The starting design was a 79-residue helical minibinder that rested mainly through its third and fourth helices against a winged helix-turn-helix transcriptional regulator from Campylobacterales. All structures and binding outcomes described here were computed, not measured.

Target sequence: MSEKLIRSCCEKGSVLDEVLASLPSYEQVNELAMILQALSDPTRLKIVLALQRYEMCVGEIANMLKASPSNTSHQLKILRMAKIVTYKKEAQMYFYRLASQKVKTLISDLIRMNNGK

Starting binder: SGRLSREELKEFLANPDAEAIAEELRKRGLSDEKADDFKKAIENFQEDGDLDEAEQVLVAIYPDAPDNFKDIYEAAVKQ

Predicted complex (target, then binder):
């Protein structure tokens, strides 16, 4: 006998109580929103898709986008602030990559969702 | 001829005369578009202080600039 067979709105022990107990913190929700905002742009998505397979410097990304280095750096800054990309510095060169395996998995899942249609 | 240290690069980028630097770059053969983007990169650094971002953009615009920064600085912004 499942205790979830019947419910009434706003009852004590209702769905609302369960939702409130299971919601991510405000900080976690804000972080998710920032990630989604950073990825909501086709130009930034193109950058992220390229970085899925390759580490790239600003000049290479700018060439791919047919955009100026400054405009490209601005897009990369939005992605960095959302913790979607990072770079490593070797001498004077900065090589961009996805920030973590979790980001790579997220992007792979988004691609699969779109292709599954 | 000399390469700037990170502290010298920071001082170079903090100089308020970004237009003088852009003009020196035009004299050295950069297109107007690249010289103007270089100026924009300097101005962006002056607003947010992000040295790594500024260096990334400057190297992408003018790959020889890291080796020539001191000469450019002296020609454009020092008397």
């Amino acid at each position: 006998m499942s205790e979830k067979l019947i419910r009434s709105c706003c009852e004590k022990g209702s769905v609302l109580d369960e939702v409130l107990a299971s919601l991510p913190s405000y900080e976690q929700v804000n972080e998710l929103a920032m990630i989604l905002q950073a990825l909501s742009d086709p130009t930034r998505l193109k950058i992220v898709l390229a970085l899925q397979r390759y580490e790239m410097c600003v000049g290479e990304i700018a060439n791919m986008l047919k955009a100026s280095p400054s405009n490209t750096s601005h897009q990369l800054k939005i992605l960095r602030m959302a913790k979607i990309v990072t770079y490593k510095k070797e001498a004077q060169m900065y090589f961009y990559r996805l920030a973590s395996q979790k980001v790579k998995t997220l992007i792979s899942d988004l691609i699969r969702m779109n292709n599954g249609k | 001829s000399g390469r700037l240290s990170r502290e010298e690069l920071k001082e170079f980028l903090a100089n308020p005369d970004a237009e003088a630097i852009a003009e020196e770059l035009r004299k050295r053969g950069l297109s107007d578009e690249k010289a103007d983007d270089f100026k924009k990169a300097i101005e962006n650094f002056q607003e947010d202080g992000d040295l790594d971002e500024a260096e990334q953009v400057l190297v992408a615009i003018y790959p020889d600039a890291p080796d020539n920064f001191k000469d450019i600085y002296e020609a454009a912004v020092k008397q």

Binder helix 3 met the target's Ser68, Ser70, Asn71 and Lys77. Helix 4 lay across the target's Val58, Pro69 and Ser73 and reached the strand residues Tyr87, Lys89, Tyr94 and Tyr96. Each variant was made from, and compared with, the best design so far, called the baseline.

## Variant 1

L30G+V57F+P66F replaced binder Leu30, a loop residue without steady target contact, Val57, which packed on target Pro69 and Ser70, and Pro66, which rested on target Gln92. Predicted affinity fell sharply. No reliable binding pose emerged, possibly because phenylalanine was too large for the space at 57, although the other swaps could have contributed.

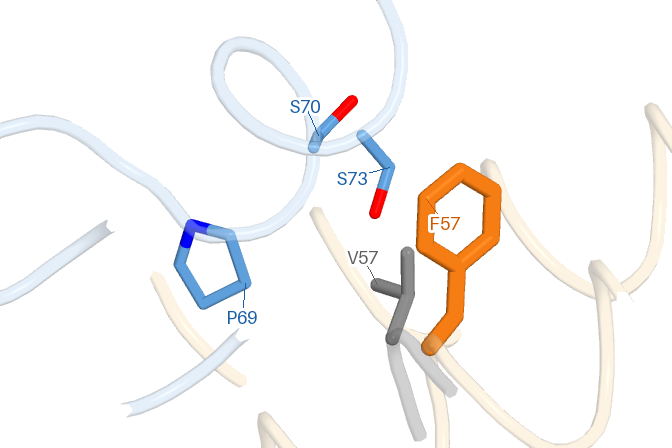
V57F beside target Pro69, Ser70 and Ser73, with the old side chain gray, the new one orange and target residues blue. These views use one predicted model apiece and draw its polar contacts as dashes; only those that persist from model to model count as bonds in the text.

## Variant 2

In R3L+E55V+Q56M+V57W, binder Arg3 had grazed target Gln92, Glu55 had bonded to Lys89 and Tyr94, and Val57 had sat on Pro69 and Ser70. Binder Gln56 had packed against target Val58, Tyr94 and Tyr96, hydrogen bonding to the last. The variant looked like a far worse binder in the model. Its placement was uncertain, plausibly because it combined lost polar groups with another bulky ring at 57.

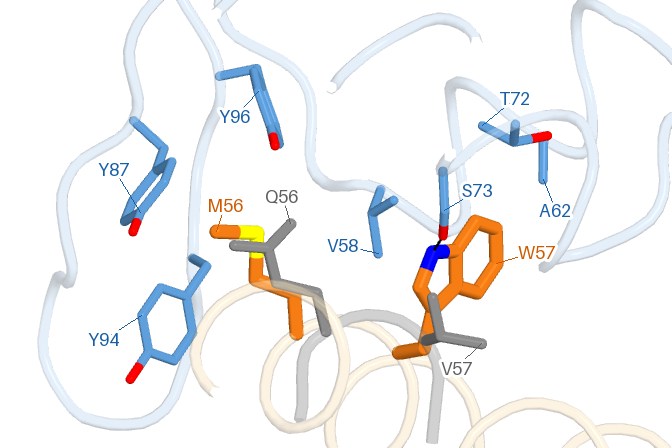
V57W and Q56M near target Val58, Ser73, Tyr94 and Tyr96.

## Variant 3

D50S+E53D+E55R altered three binder acids: Asp50 had paired with target Arg80, Glu53 with Lys77 while also contacting Ser73, and Glu55 with Lys89. The predicted complex was much weaker. Ser50 made no lasting contact, Asp53 turned to Arg80, and binder Arg6 lost its hydrogen bond to target Tyr94. Arg55 placed a positive charge beside Lys89, probably exchanging attraction for repulsion.

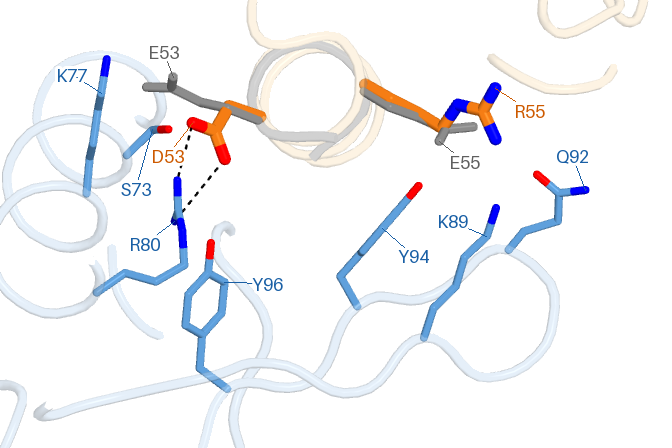
E53D and E55R near target Lys77, Arg80, Lys89 and Tyr94.

## Variant 4

E53Q+E55D neutralized the binder's partner for target Lys77 and shortened its partner for Lys89. Predicted affinity held about steady, and the baseline stayed. Gln53 still hydrogen bonded to target Ser73, and Asp55 kept the contacts with Lys89 and Tyr94, though binder Arg6 lost its Tyr94 bond and Pro66 left Gln92. A charge at 53 therefore seemed dispensable.

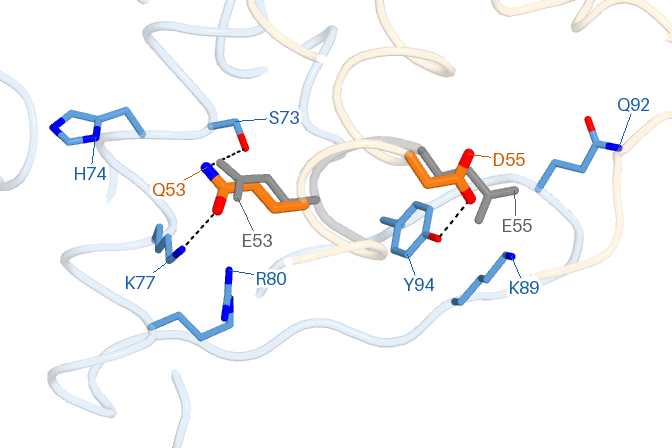
E53Q and E55D near target Ser73, Lys77, Lys89 and Tyr94.

## Variant 5

N44D+E53M+V59T changed binder Asn44, which had no stable contact, Glu53, which engaged target Ser73 and Lys77, and Val59, which brushed Gln92 and Met93. The variant was predicted to bind better and became the baseline. Asp44 hydrogen bonded to target His74 and Met53 packed on Ser73, while Thr59 and Pro66 stood clear of the target. The new bond or a nonpolar residue at 53 may have helped, but neither was tested alone.

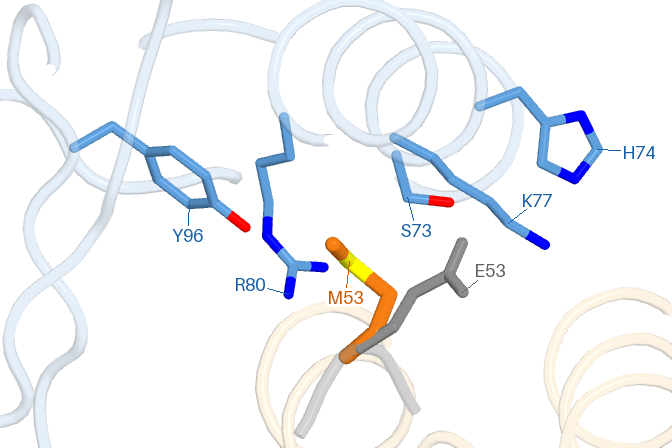
E53M near target Ser73, His74, Lys77 and Arg80.

## Variant 6

L4V+L58M exchanged two binder leucines, in a loop and in helix 4, neither in steady contact with the target. The modelled complex was tighter, and both swaps were carried forward. Neither new residue engaged the target, and binder Glu55 stopped packing on target Tyr94, so the contacts did not explain the gain.

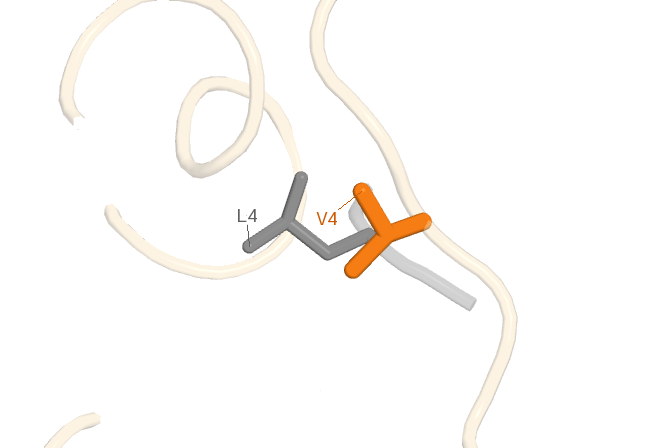
L4V, with no target residue close enough to be drawn.

## Variant 7

F12Q+P16A+M53V+P66L involved binder Met53, which lay on target Ser73, and three residues without persistent contacts. Predicted affinity rose, making this the baseline. Val53 only skimmed target Ser73 and Arg80, and the others remained uninvolved. An effect on the binder's own fold was possible, but the interface offered no clear cause.

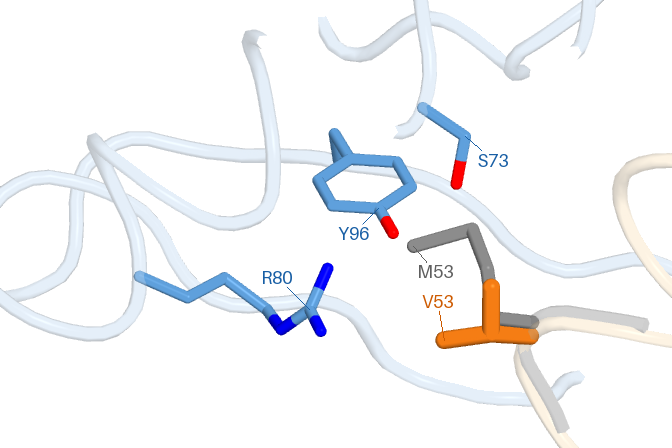
M53V near target Ser73, Arg80 and Tyr96.

## Variant 8

In R6M+D50S+D52N, binder Arg6 had hydrogen bonded to target Tyr94 close to Lys89, and Asp50 now only grazed Arg80 and Tyr87. Binder Asp52 had packed on and hydrogen bonded to both Tyr87 and Tyr94. The variant looked far worse in the prediction. Met6 and Ser50 held no contacts, and Asn52 lost the Tyr87 bond. Removing these hydrogen bonds may have outweighed any relief of repulsion near Lys89.

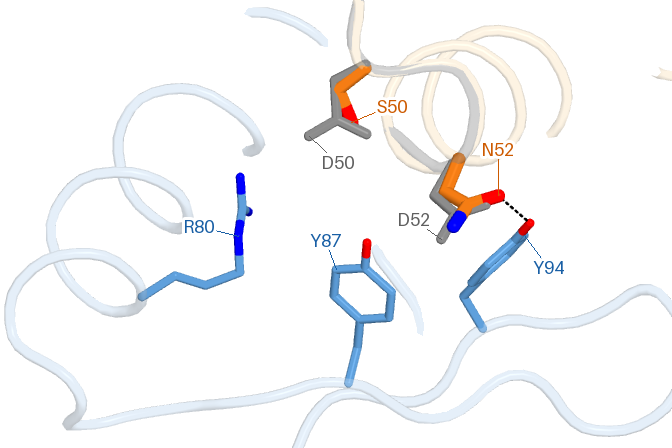
D52N and D50S near target Arg80, Tyr87 and Tyr94.

## Variant 9

G2S+Q56M+A60M changed the binder's noncontacting Gly2, its Gln56 among target Val58, Tyr94 and Tyr96, and its Ala60 on Pro69. The computed complex was much weaker. Met60 reached both Val58 and Pro69, but Met56 lost Tyr96. Binder helix 3 gained contacts with Ser70 and Lys77, while Arg6, Asp37 and Asp52 each lost a hydrogen bond, suggesting that the methionines had shifted the fit.

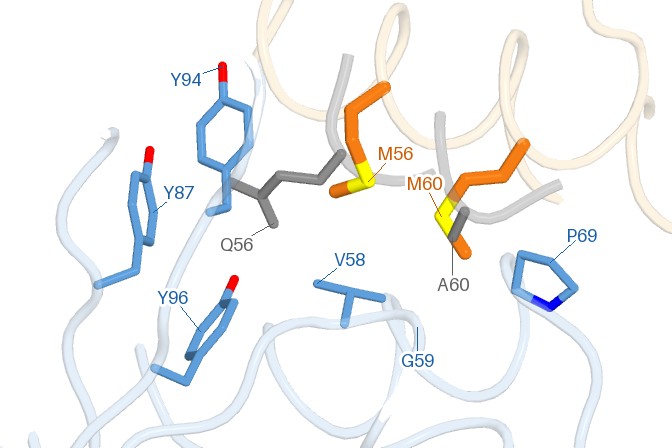
Q56M and A60M near target Val58, Pro69, Tyr94 and Tyr96.

## Variant 10

D37S+D52E+E55L+A60F touched both ends of the site. Binder Asp37 had hydrogen bonded to target Ser68 and Ser70, including the Ser70 backbone; Asp52 and Glu55 had held the strand residues, and Ala60 had met Pro69. Predicted affinity dropped steeply. No dependable pose was found, and the cause could not be assigned among so many altered contacts.

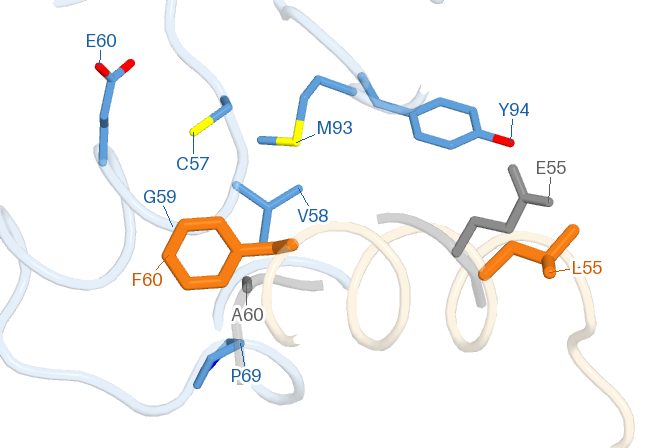
A60F and E55L near target Val58, Gly59, Pro69 and Tyr94.

## Variant 11

V57F+A60P replaced two small binder residues that packed on target Pro69, with Val57 also meeting Ser70. The variant was expected to bind far worse. It had no well-defined pose. Phenylalanine may have crowded the surface, and proline, which cannot donate a backbone hydrogen bond, may have distorted helix 4.

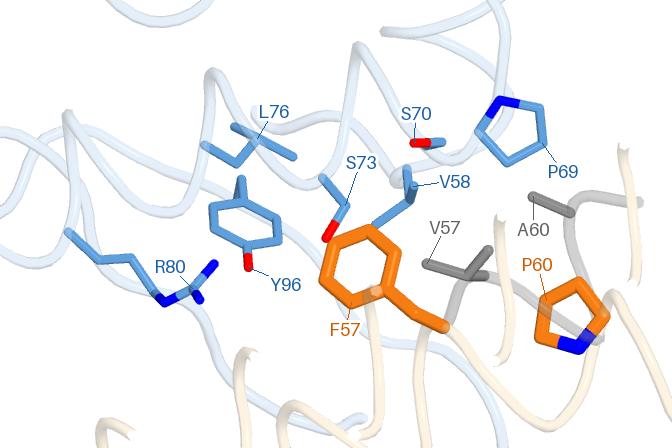
V57F and A60P near target Val58, Pro69, Ser70 and Ser73.

## Variant 12

R3Y+Q56Y put tyrosines in place of binder Arg3, at the fringe of target Gln92, and Gln56, which was bonded to Tyr96. The predicted complex was far weaker. The binder could not be placed reliably, perhaps because a rigid ring fitted poorly between target Val58, Tyr94 and Tyr96.

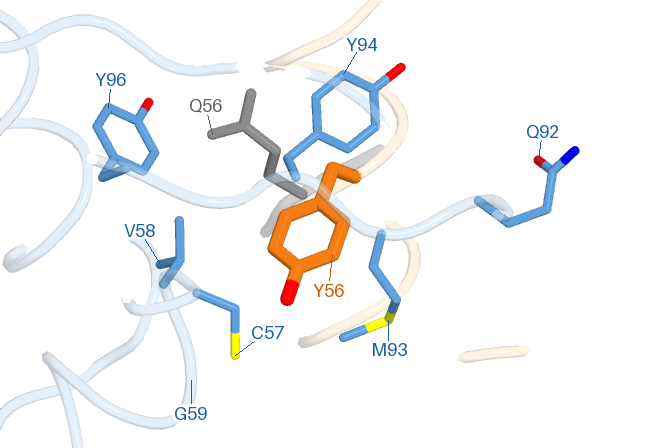
Q56Y near target Val58, Tyr94 and Tyr96.

## Variant 13

In V53M+E55I+V57A, binder Val53 had skimmed target Ser73 and Arg80, Glu55 had bonded to Lys89 and Tyr94, and Val57 had covered Pro69 and Ser70. Modelled affinity fell markedly. Met53 packed on Ser73, but Ile55 and Ala57 made only glancing contacts, and binder Arg6, Asp37 and Asp52 each lost an interaction. Since earlier baselines had tolerated Met53, the lost salt bridge and reduced packing were likelier causes.

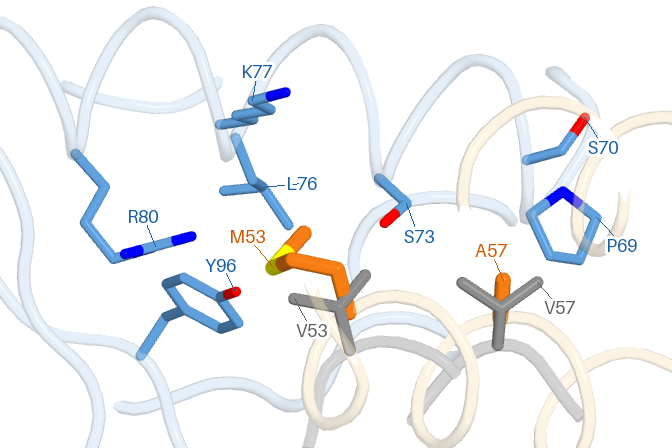
V57A and V53M near target Pro69, Ser70, Ser73 and Arg80.

## Variant 14

D37E+Y62L+F69I lengthened the binder acid that held target Ser68 and Ser70 and replaced two aromatics without steady target contacts. The variant looked much worse computationally. Glu37 kept only a hydrogen bond to Ser70, binder Asp48 lost its salt bridge to target Lys77, and Val57 left Ser70. The longer acid probably suited the serines poorly, though removing the aromatics may also have disturbed the fold.

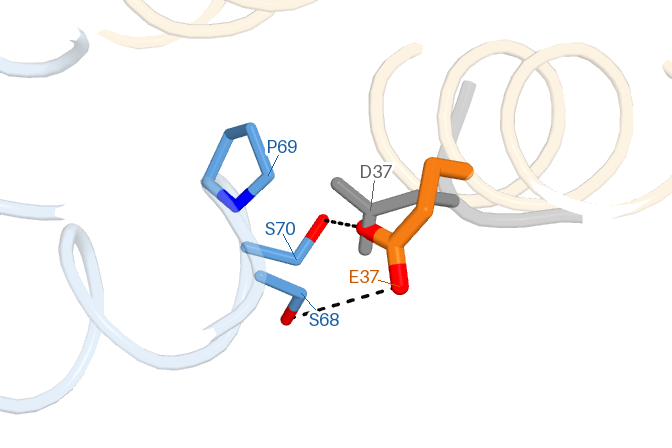
D37E beside target Ser68, Pro69 and Ser70.

## Variant 15

D37T+K40H changed binder Asp37, bonded to both target serines, and Lys40, which lay against Ser70. The modelled complex was much weaker. No trustworthy pose remained, consistent with threonine being unable to reproduce the carboxylate's hydrogen bonds, although His40 could have shared responsibility.

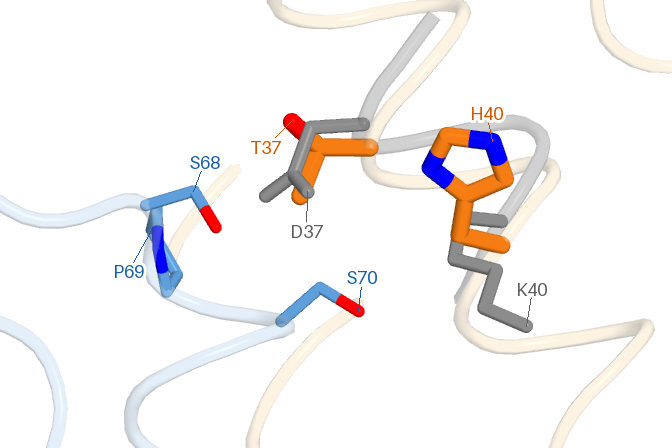
D37T and K40H beside target Ser68, Pro69 and Ser70.

## Variant 16

In K40R+D50Q+D52T+Q56W, binder Lys40 had rested on target Ser70, Asp50 had brushed Arg80 and Tyr87, and Asp52 and Gln56 had together bonded to Tyr87, Tyr94 and Tyr96. Predicted affinity fell heavily. The binding arrangement was unresolved, plausibly because both partners of the tyrosines were replaced, one by a much larger residue.

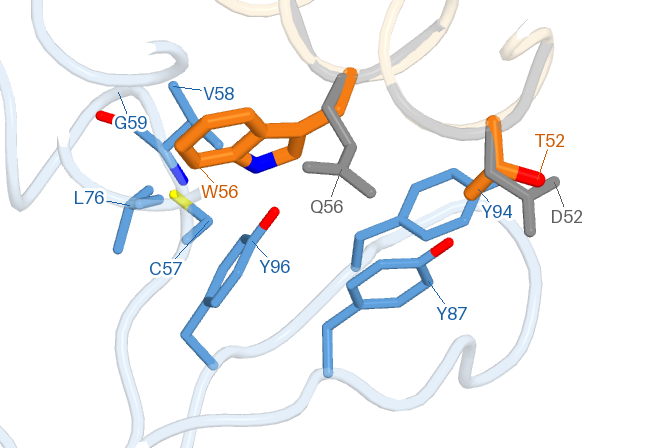
Q56W and D52T, overlaid on the baseline pose, near target Val58, Tyr87, Tyr94 and Tyr96.

## Variant 17

R3Q+D37L+I61W replaced binder Arg3 near target Gln92, Asp37 on Ser68 and Ser70, and Ile61 on Pro69. The variant was predicted to be a far poorer binder. It found no convincing pose. Leucine's side chain cannot hydrogen bond to the serines, and tryptophan may have been too large beside Pro69.

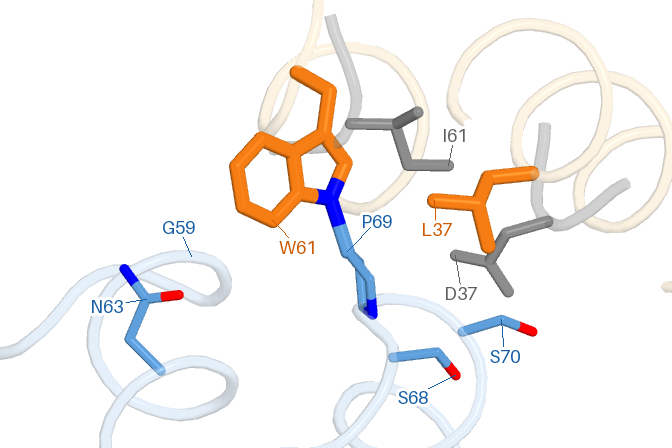
D37L and I61W near target Ser68, Pro69 and Ser70.

## Variant 18

R3K+D48E+D50Y+D52P changed the binder's peripheral Arg3 and Asp50, its Asp48 paired with target Lys77, and its Asp52 bonded to Tyr87 and Tyr94. The computed complex was much weaker. Glu48 kept the salt bridge and Tyr50 hydrogen bonded to Tyr87, but Pro52 only packed on the tyrosines, and binder Glu55 parted from target Lys89. These polar losses probably outweighed the new bond.

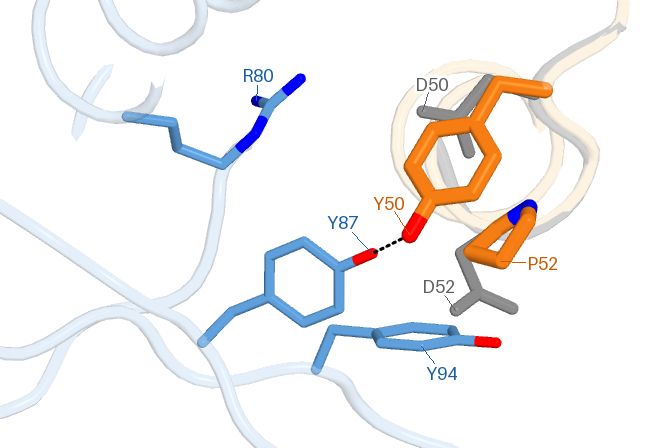
D52P and D50Y near target Arg80, Tyr87 and Tyr94.

## Final design and target preferences

Variant 7 was the best design, with a confidently modelled interface and far better predicted binding than the start. It carried L4V+F12Q+P16A+N44D+E53V+L58M+V59T+P66L.

Final binder: SGRVSREELKEQLANADAEAIAEELRKRGLSDEKADDFKKAIEDFQEDGDLDVAEQVMTAIYPDALDNFKDIYEAAVKQ

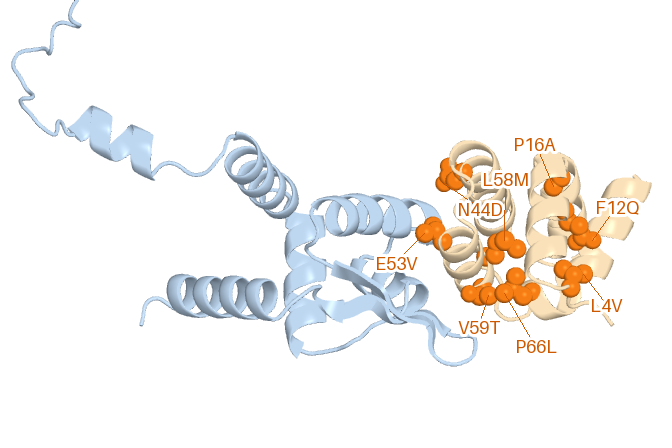
The final complex, with the target pale blue, the binder pale orange and side chains differing from the start as orange spheres.

The gains came from changes around a conserved core, and even the bond from binder Asp44 to target His74 did not persist. Because swaps always came in groups, preferences at single positions remained inferences.

The predictions favored aspartate at binder position 37 for target Ser68 and Ser70, with Lys40 alongside, and an acid at 48 for Lys77. Facing the target's strands, they favored aspartate at 52 for Tyr87 and Tyr94, either acid at 55 for Lys89, glutamine at 56 for Tyr96, and Arg6 for Tyr94. Over target Pro69, they favored the binder's modestly sized nonpolar Val57, Ala60 and Ile61, while position 53 needed no charge. They disfavored variants with aromatic rings at 56, 57, 60 or 61, alanine at 57, proline at 52 or 60, a positive or nonpolar residue at 55, or any tested replacement of Asp37 or Asp52.